# Nanobody variants against a bacterial antibiotic biosynthesis monooxygenase

The target, a bacterial antibiotic biosynthesis monooxygenase: MYVVLAEFLVGAEHTVEFQARVVENAQKSKGHEPGCHQFDVAVAPGEPGRILLYELYDDRAAFDAHLKSPHFLAFDAVVKPWIVEKKVRTFQLVEPAGPQPET

The starting nanobody, numbered sequentially rather than by an antibody scheme: QVQLVESGGGLVQPGGRLRLSCAASGFTGGFPDLQWYRQSPGTERELVAAIHTDKNKKDYGDSVKGRFTISRDNAKTTVYLEMNSLKPEDTATYYCSADTEFRFYWGRGTQVTVSS

A model of the two together, with the target as the first chain:
Amino acid sequence: MYVVLAEFLVGAEHTVEFQARVVENAQKSKGHEPGCHQFDVAVAPGEPGRILLYELYDDRAAFDAHLKSPHFLAFDAVVKPWIVEKKVRTFQLVEPAGPQPET
Amino acid sequence: QVQLVESGGGLVQPGGRLRLSCAASGFTGGFPDLQWYRQSPGTERELVAAIHTDKNKKDYGDSVKGRFTISRDNAKTTVYLEMNSLKPEDTATYYCSADTEFRFYWGRGTQVTVSS
């Protein structure tokens, strides 16, 4: 599986709305993209403008499909002017030892 | 060593024209998506124009549509904003931005002032 780790630093005046928008994008990604298996939104303690996304896809093609999706494009257009910094790193998931726990 | 270098800002009379340039260097993996944003004091940044890597897909803000044209020169890794029929409302700091798969970058901005 294909791992995407995205970090954002967002302007202080937009942190509340950015969090709402990125949570909405995460929910739509998991709900509408068959190749998206996980999309977690985390906030650094005491730093509401520092956000981490952990995303899990079938493969690179599934991530490319996410980047072309209507929900991502809408999210990106709204939030882009609020972003101070963005860093994205990608990884190949190493297969876990045995079955994953159910939520 | 990623750099966005903006140029071409200045003072111009209403009805005038300017050409902004954004020279992009240090990118790997091809020419990034590039945008122009602008901001006046007391306002939020607004999209002026965007040009995409894959095709001649271009987007314009409603207030500049028909007056501004974005273009690119892939050989020079440079994006241009041709600004015609300039109005006092176009007075702002103009920022180039680059959105890659891995990073998002802002230029430092160039000032455009439209005044008699």

All structures and binding outcomes here were predicted by computation, not measured.

## D99Q, E101W and F104Y

All three mutations fell in the binder's CDR3. D99 had formed salt bridges with target K80 and K86, and E101 with target R60. F104 had rested against K80 and K86, with a backbone hydrogen bond to the latter.

Predicted binding after these mutations was sharply reduced, and the starting design remained the baseline. The variant could not be placed reliably on the target. Removing two acids that paired with basic residues was a plausible cause, though no single mutation could be blamed.

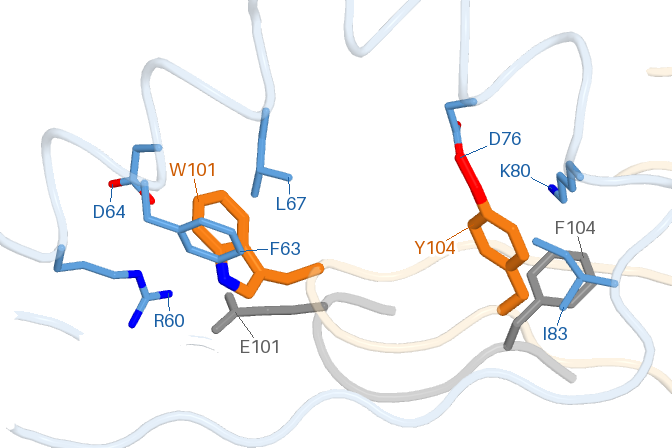
F104Y and E101W near target R60, D76 and K80, with old side chains gray, new ones orange and target residues blue. In every panel, a dashed line is a polar contact in that particular model; the text counts only contacts that most of the models share.

## E101P

This variant changed only binder E101, the partner of R60 on a target helix.

Its predicted effect was to weaken engagement relative to the baseline. No dependable pose emerged. Proline cannot form the salt bridge and also restricts the backbone, and either could have mattered.

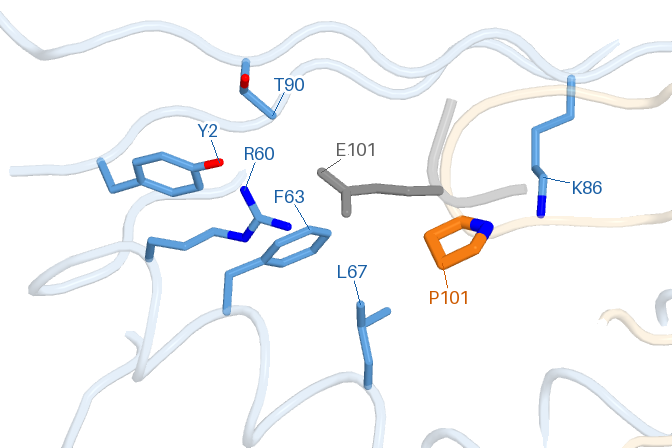
E101P with target R60, F63 and L67.

## R103S

Binder R103, in CDR3, had lain against K87 on a target strand.

Basically, R103S pushed predicted binding downward, and the binder's placement became uncertain. Despite the like charges, arginine's long aliphatic stem may have offered a packing surface that serine was too short to supply.

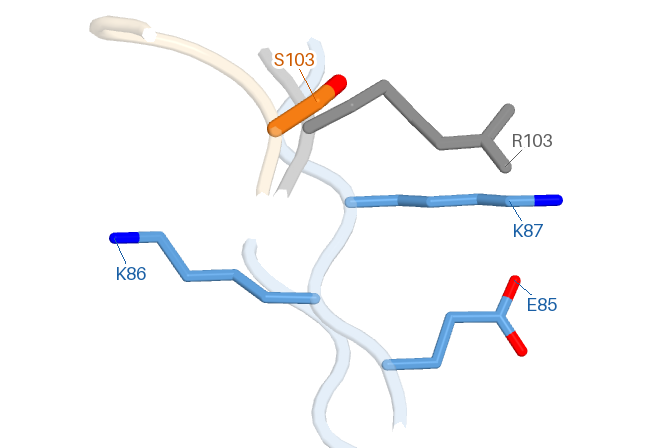
R103S beside target E85, K86 and K87.

## E101D

Here the binder glutamate that paired with target R60 became aspartate, one methylene shorter.

The mutation yielded a looser predicted binder, with no reliable pose. Since the charge was preserved, the position probably needed reach as well. Both aspartate and proline would fit the idea that the carboxylate had to extend all the way to R60.

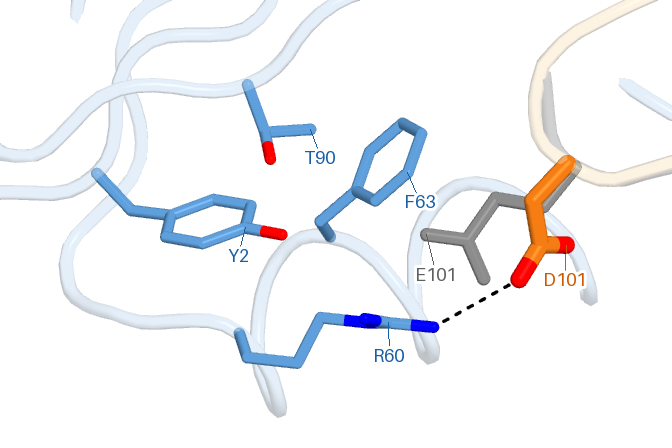
E101D with target R60, F63 and T90.

## F104L

Binder F104 had packed against target K80 and K86 and hydrogen-bonded to K86 through the backbone.

Predicted binding after F104L improved, and this variant became the baseline. Leucine kept those contacts and added one with target I83. Lysine stems are largely hydrocarbon, so together with I83 they offer a greasy spot, which a branched aliphatic side chain apparently fitted better than a flat ring.

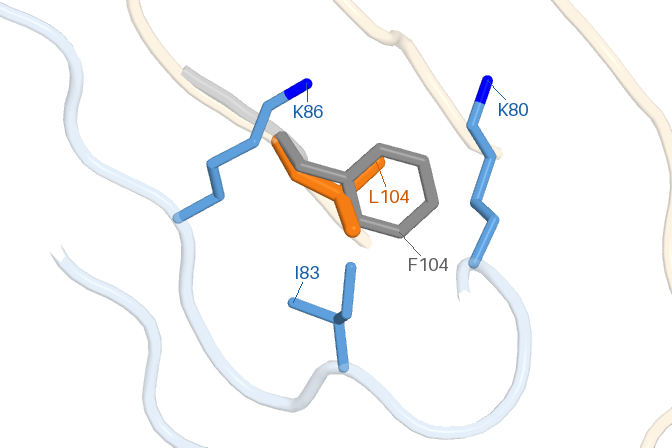
F104L among target K80, I83 and K86.

## G30E, P32D and K57E

Binder G30 and P32 sat in CDR1 and K57 in CDR2. None had made a lasting contact with the target.

Modelled engagement was far stronger than for the baseline, so all three mutations were carried forward alongside F104L.

The new residues made no lasting contacts either, but CDR3 shifted. Binder T100 gained a backbone hydrogen bond to target K86, and F102 packed against target V88. L104 lost its backbone bond to K86, while D99 stopped packing on K80 but kept both salt bridges.

The contacts did not explain the size of the gain. The mutations made the binder four charge units more negative, which may have suited a site lined by R60, K80, K86 and K87. Replacing a glycine and a proline could also have reshaped CDR1. Their separate contributions remained unknown.

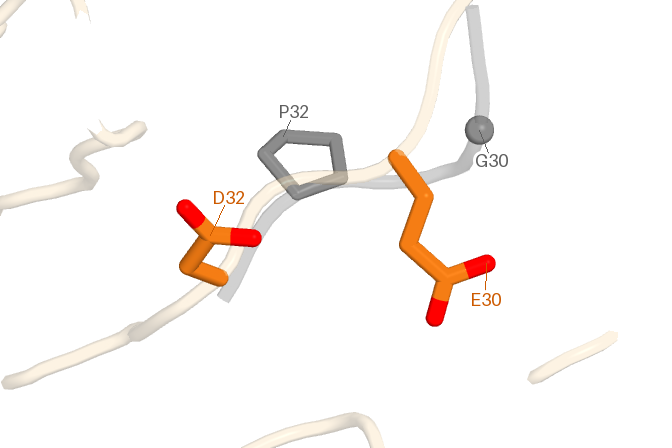
G30E and P32D, with no target residue near enough to be drawn.

## L104G

In the new baseline, binder L104 nestled among target K80, I83 and K86.

Stripping off that side chain drove predicted binding steeply downward and left no convincing pose. Glycine presumably left the hydrophobic spot empty and made the loop more flexible.

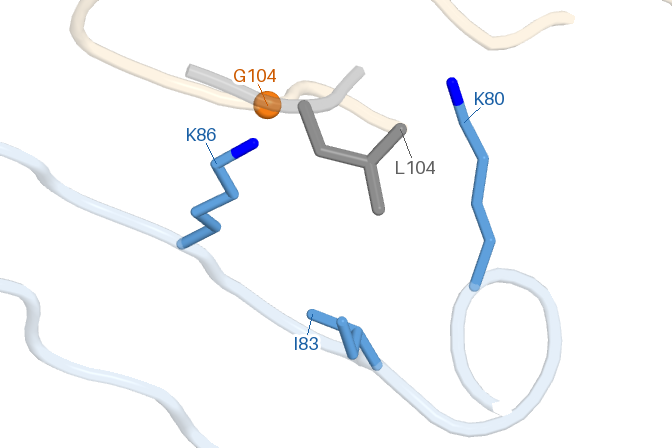
L104G with target K80, I83 and K86.

## F102Y, R103Y and L104Y

Binder F102 had packed against target V88 and shared a backbone hydrogen bond with it. R103 had lain along target K87, and L104 against K80, I83 and K86.

Three consecutive tyrosines yielded a much looser predicted binder, which could not be positioned with confidence. The row of bulky rings may have crowded the target strand, but this variant did not show which one mattered.

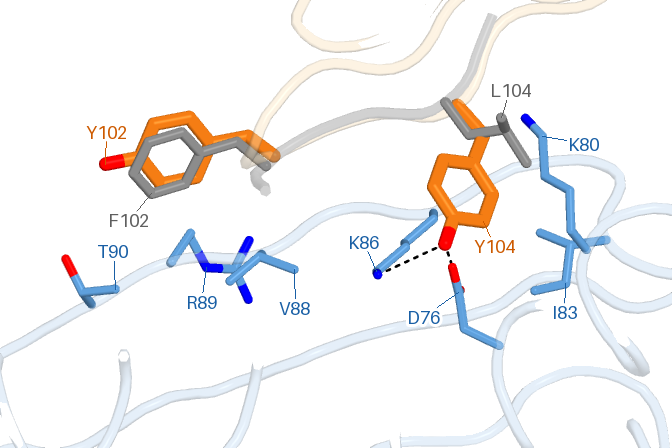
L104Y and F102Y near target K80, I83, K86 and V88.

## L104T

Threonine replaced the binder leucine that touched target K80, I83 and K86.

Predicted binding after L104T was greatly reduced, with no trustworthy pose. Threonine is shorter, polar and branched close to the backbone, so it probably could not cover the nonpolar surface that leucine reached.

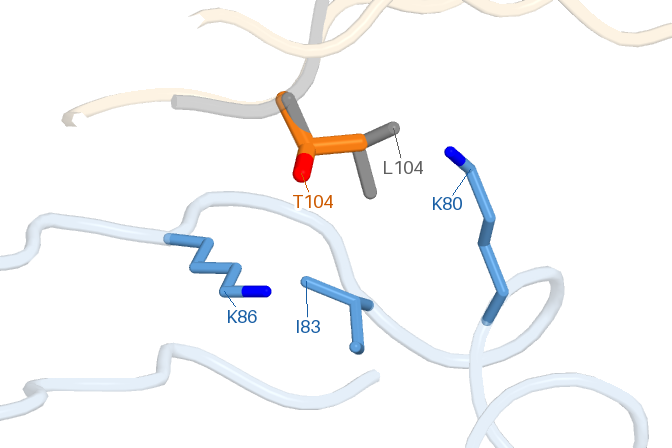
L104T facing target K80, I83 and K86.

## D99A, F102L and R103Y

Binder D99 had bridged target K80 and K86, while F102 had lain against V88 and R103 against K87.

Together these mutations left expected engagement far below the baseline, and no clear binding mode was found. Alanine could form neither salt bridge, a likely cost, but the two packing changes could have contributed too.

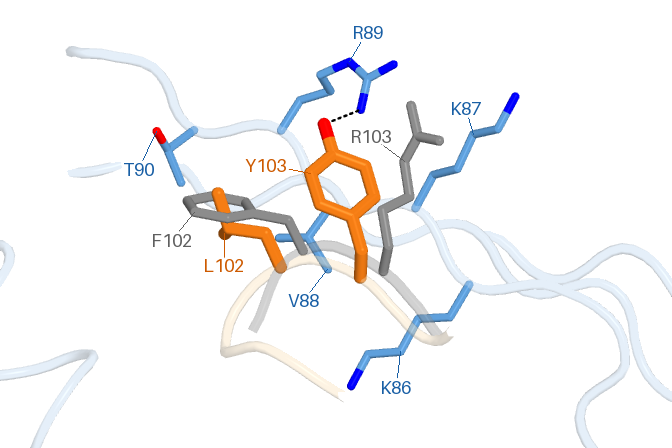
F102L and R103Y along target K86, K87 and V88.

## L104Y

This time tyrosine was the only change, replacing the binder leucine set against target K80, I83 and K86.

It pushed predicted binding a long way down. Yet Y104 kept all three packing partners and added hydrogen bonds to target D76 and K86. Binder Y37, S97 and W106 also picked up contacts with K80. The one loss was the backbone bond from T100 to K86.

The larger ring may have nudged CDR3 out of its preferred position, which would agree with leucine's earlier advantage over phenylalanine. More contacts did not make a better design.

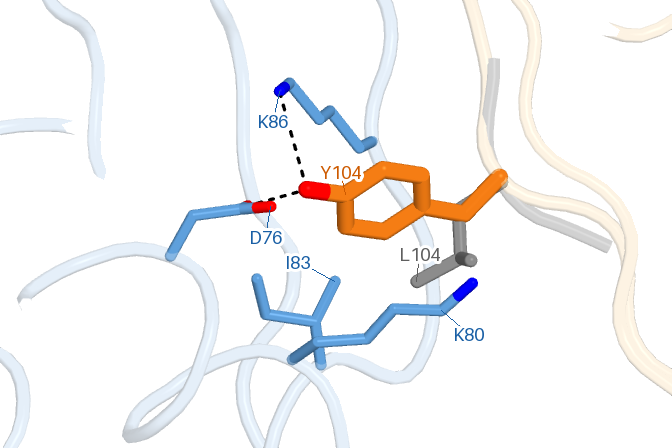
L104Y with target D76, K80, I83 and K86.

## D33K, D99N and F102Y

Binder D33, in CDR1, had only grazed target K80. D99 had paired with K80 and K86, and F102 had sat against V88.

The combination gave a far looser predicted binder whose placement was unresolved. It neutralized one acid and reversed another beside the target's lysines, so unfavorable electrostatics was a reasonable guess.

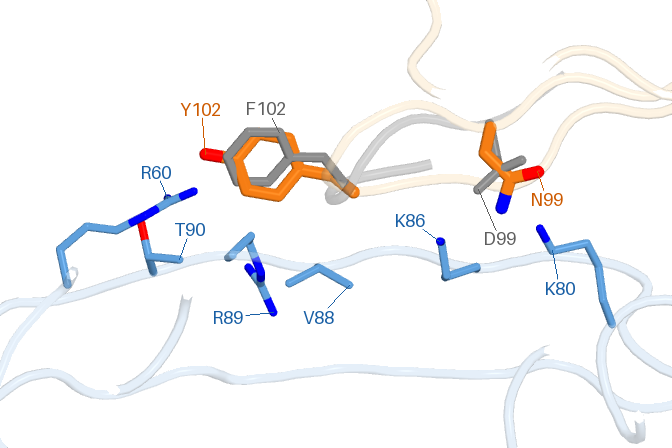
F102Y and D99N near target K80, K86 and V88, with the variant laid onto the earlier design's pose.

## F102Y

Binder F102 had met target V88 through both its ring and its backbone.

Predicted binding after F102Y alone was essentially unchanged, and the baseline kept phenylalanine. Tyrosine preserved both interactions, and its hydroxyl found no new partner. That suggested the other mutations were mainly responsible for the losses in the earlier combinations containing it.

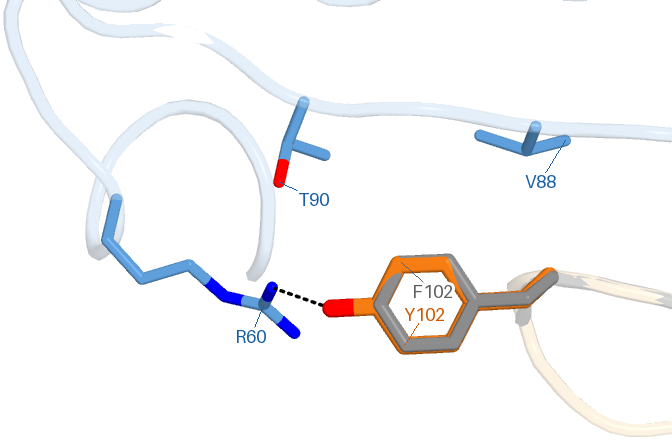
F102Y with target R60, V88 and T90.

## F31I, F102L and R103S

Binder F31, in CDR1, had no persistent target contact. F102 had packed against target V88, and R103 against K87.

Modelled engagement fell far short of the baseline. L102 kept the backbone bond to V88 but lost the packing, S103 merely brushed K86, and T100 lost its backbone bond to K86. The smaller side chains seemed to leave the target strand poorly covered, although an indirect effect of F31I could not be excluded.

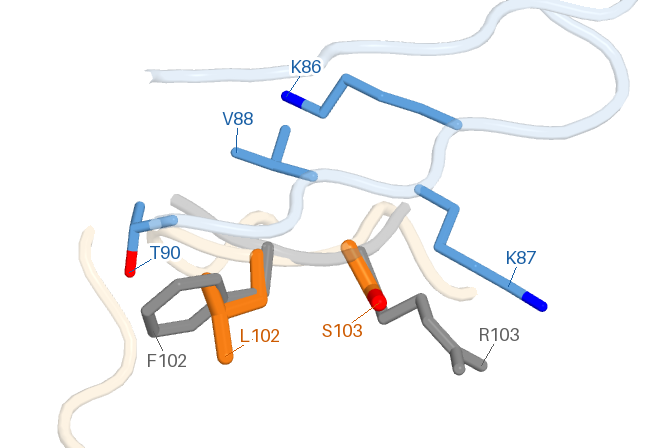
F102L and R103S beside target K86, K87 and V88.

## D33E, D99S and L104Y

Binder D33 had been at the fringe of target K80, D99 had salt-bridged K80 and K86, and L104 had packed against both lysines and I83.

These mutations sent predicted binding sharply downward. E33 ended up near the like-charged target D76, and S99 offered only a hydrogen bond to K80. Y104 kept the packing and bonded to D76, while T100 again lost its bond to K86. L104Y had been very costly alone, so the effect of the other two mutations was unclear.

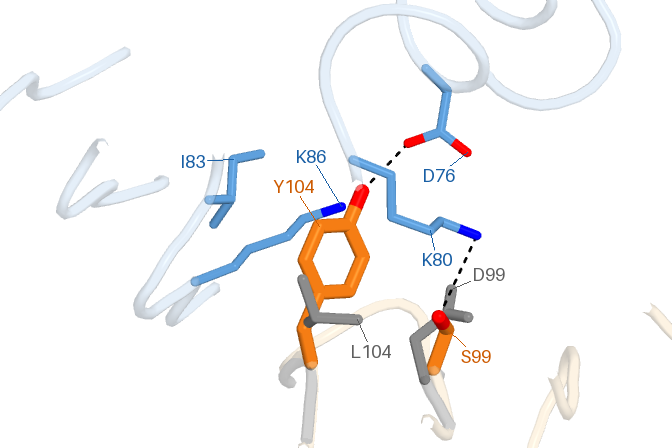
L104Y and D99S among target D76, K80, I83 and K86.

## D33E, F102Y and R103K

Binder D33 had made slight contact with target K80, while F102 and R103 had rested on V88 and K87.

This set yielded a looser predicted binder than the baseline. E33 gained a salt bridge to K80 and Y102 kept its V88 contacts, but K103 left K87 and only skimmed K86. With F102Y neutral alone, the lost K87 packing was a plausible cause, though D33E was not tested separately.

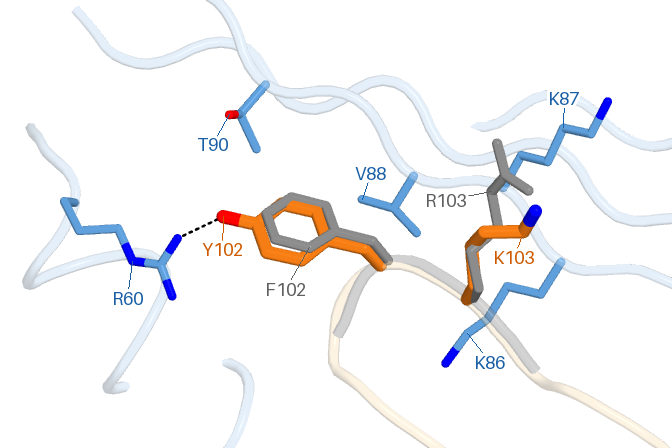
F102Y and R103K near target K86, K87 and V88.

## R103Y

Binder R103 had packed against target K87, bringing two positive charges close together.

Predicted binding after R103Y was reduced, even though tyrosine still packed against K87 and removed the like-charge pairing. The contacts did not account for this, and packing alone was evidently not all that arginine contributed.

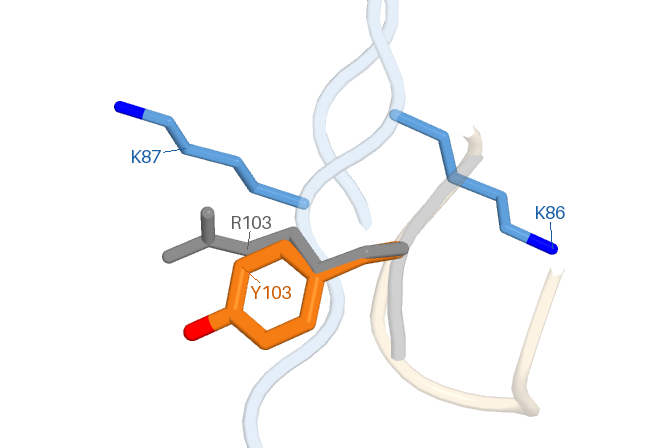
R103Y beside target K86 and K87.

## The final design and what the target wants

The best design carried G30E, P32D, K57E and F104L, and was predicted to bind far better than the start, with a confidently modelled interface: QVQLVESGGGLVQPGGRLRLSCAASGFTGEFDDLQWYRQSPGTERELVAAIHTDKNEKDYGDSVKGRFTISRDNAKTTVYLEMNSLKPEDTATYYCSADTEFRLYWGRGTQVTVSS

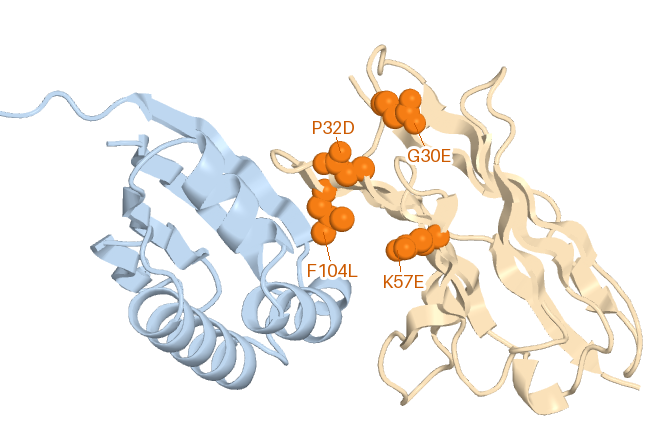
The final complex, with the target pale blue, the binder pale orange and the side chains that differ from the start as orange spheres.

The predictions favored a CDR3 lying along target K86 to V88, held by backbone hydrogen bonds from binder T100 and F102, with acids facing the nearby basic residues. Position 101 did best as glutamate, reaching target R60. D99 paired with K80 and K86, and every variant replacing it fared far worse, although it was never changed alone.

Position 104 favored leucine against target K80, I83 and K86. Phenylalanine was weaker, and glycine, threonine and tyrosine were much weaker. Position 102 accepted either phenylalanine or tyrosine against V88, and position 103 favored arginine despite the neighboring K87.

The binder's framework completed the interface, though it was never varied. Y37, R45 and W106 packed against target P81, W106 bonded to the backbone of I83, and E44 bonded to H14. Away from the contacts, the predictions favored E30, D32 and E57 as a group.

The changes to avoid, on these predictions, were removing the CDR3 acids, shortening E101, replacing R103, and putting a small, polar or bulky aromatic side chain at 104, even one that added hydrogen bonds.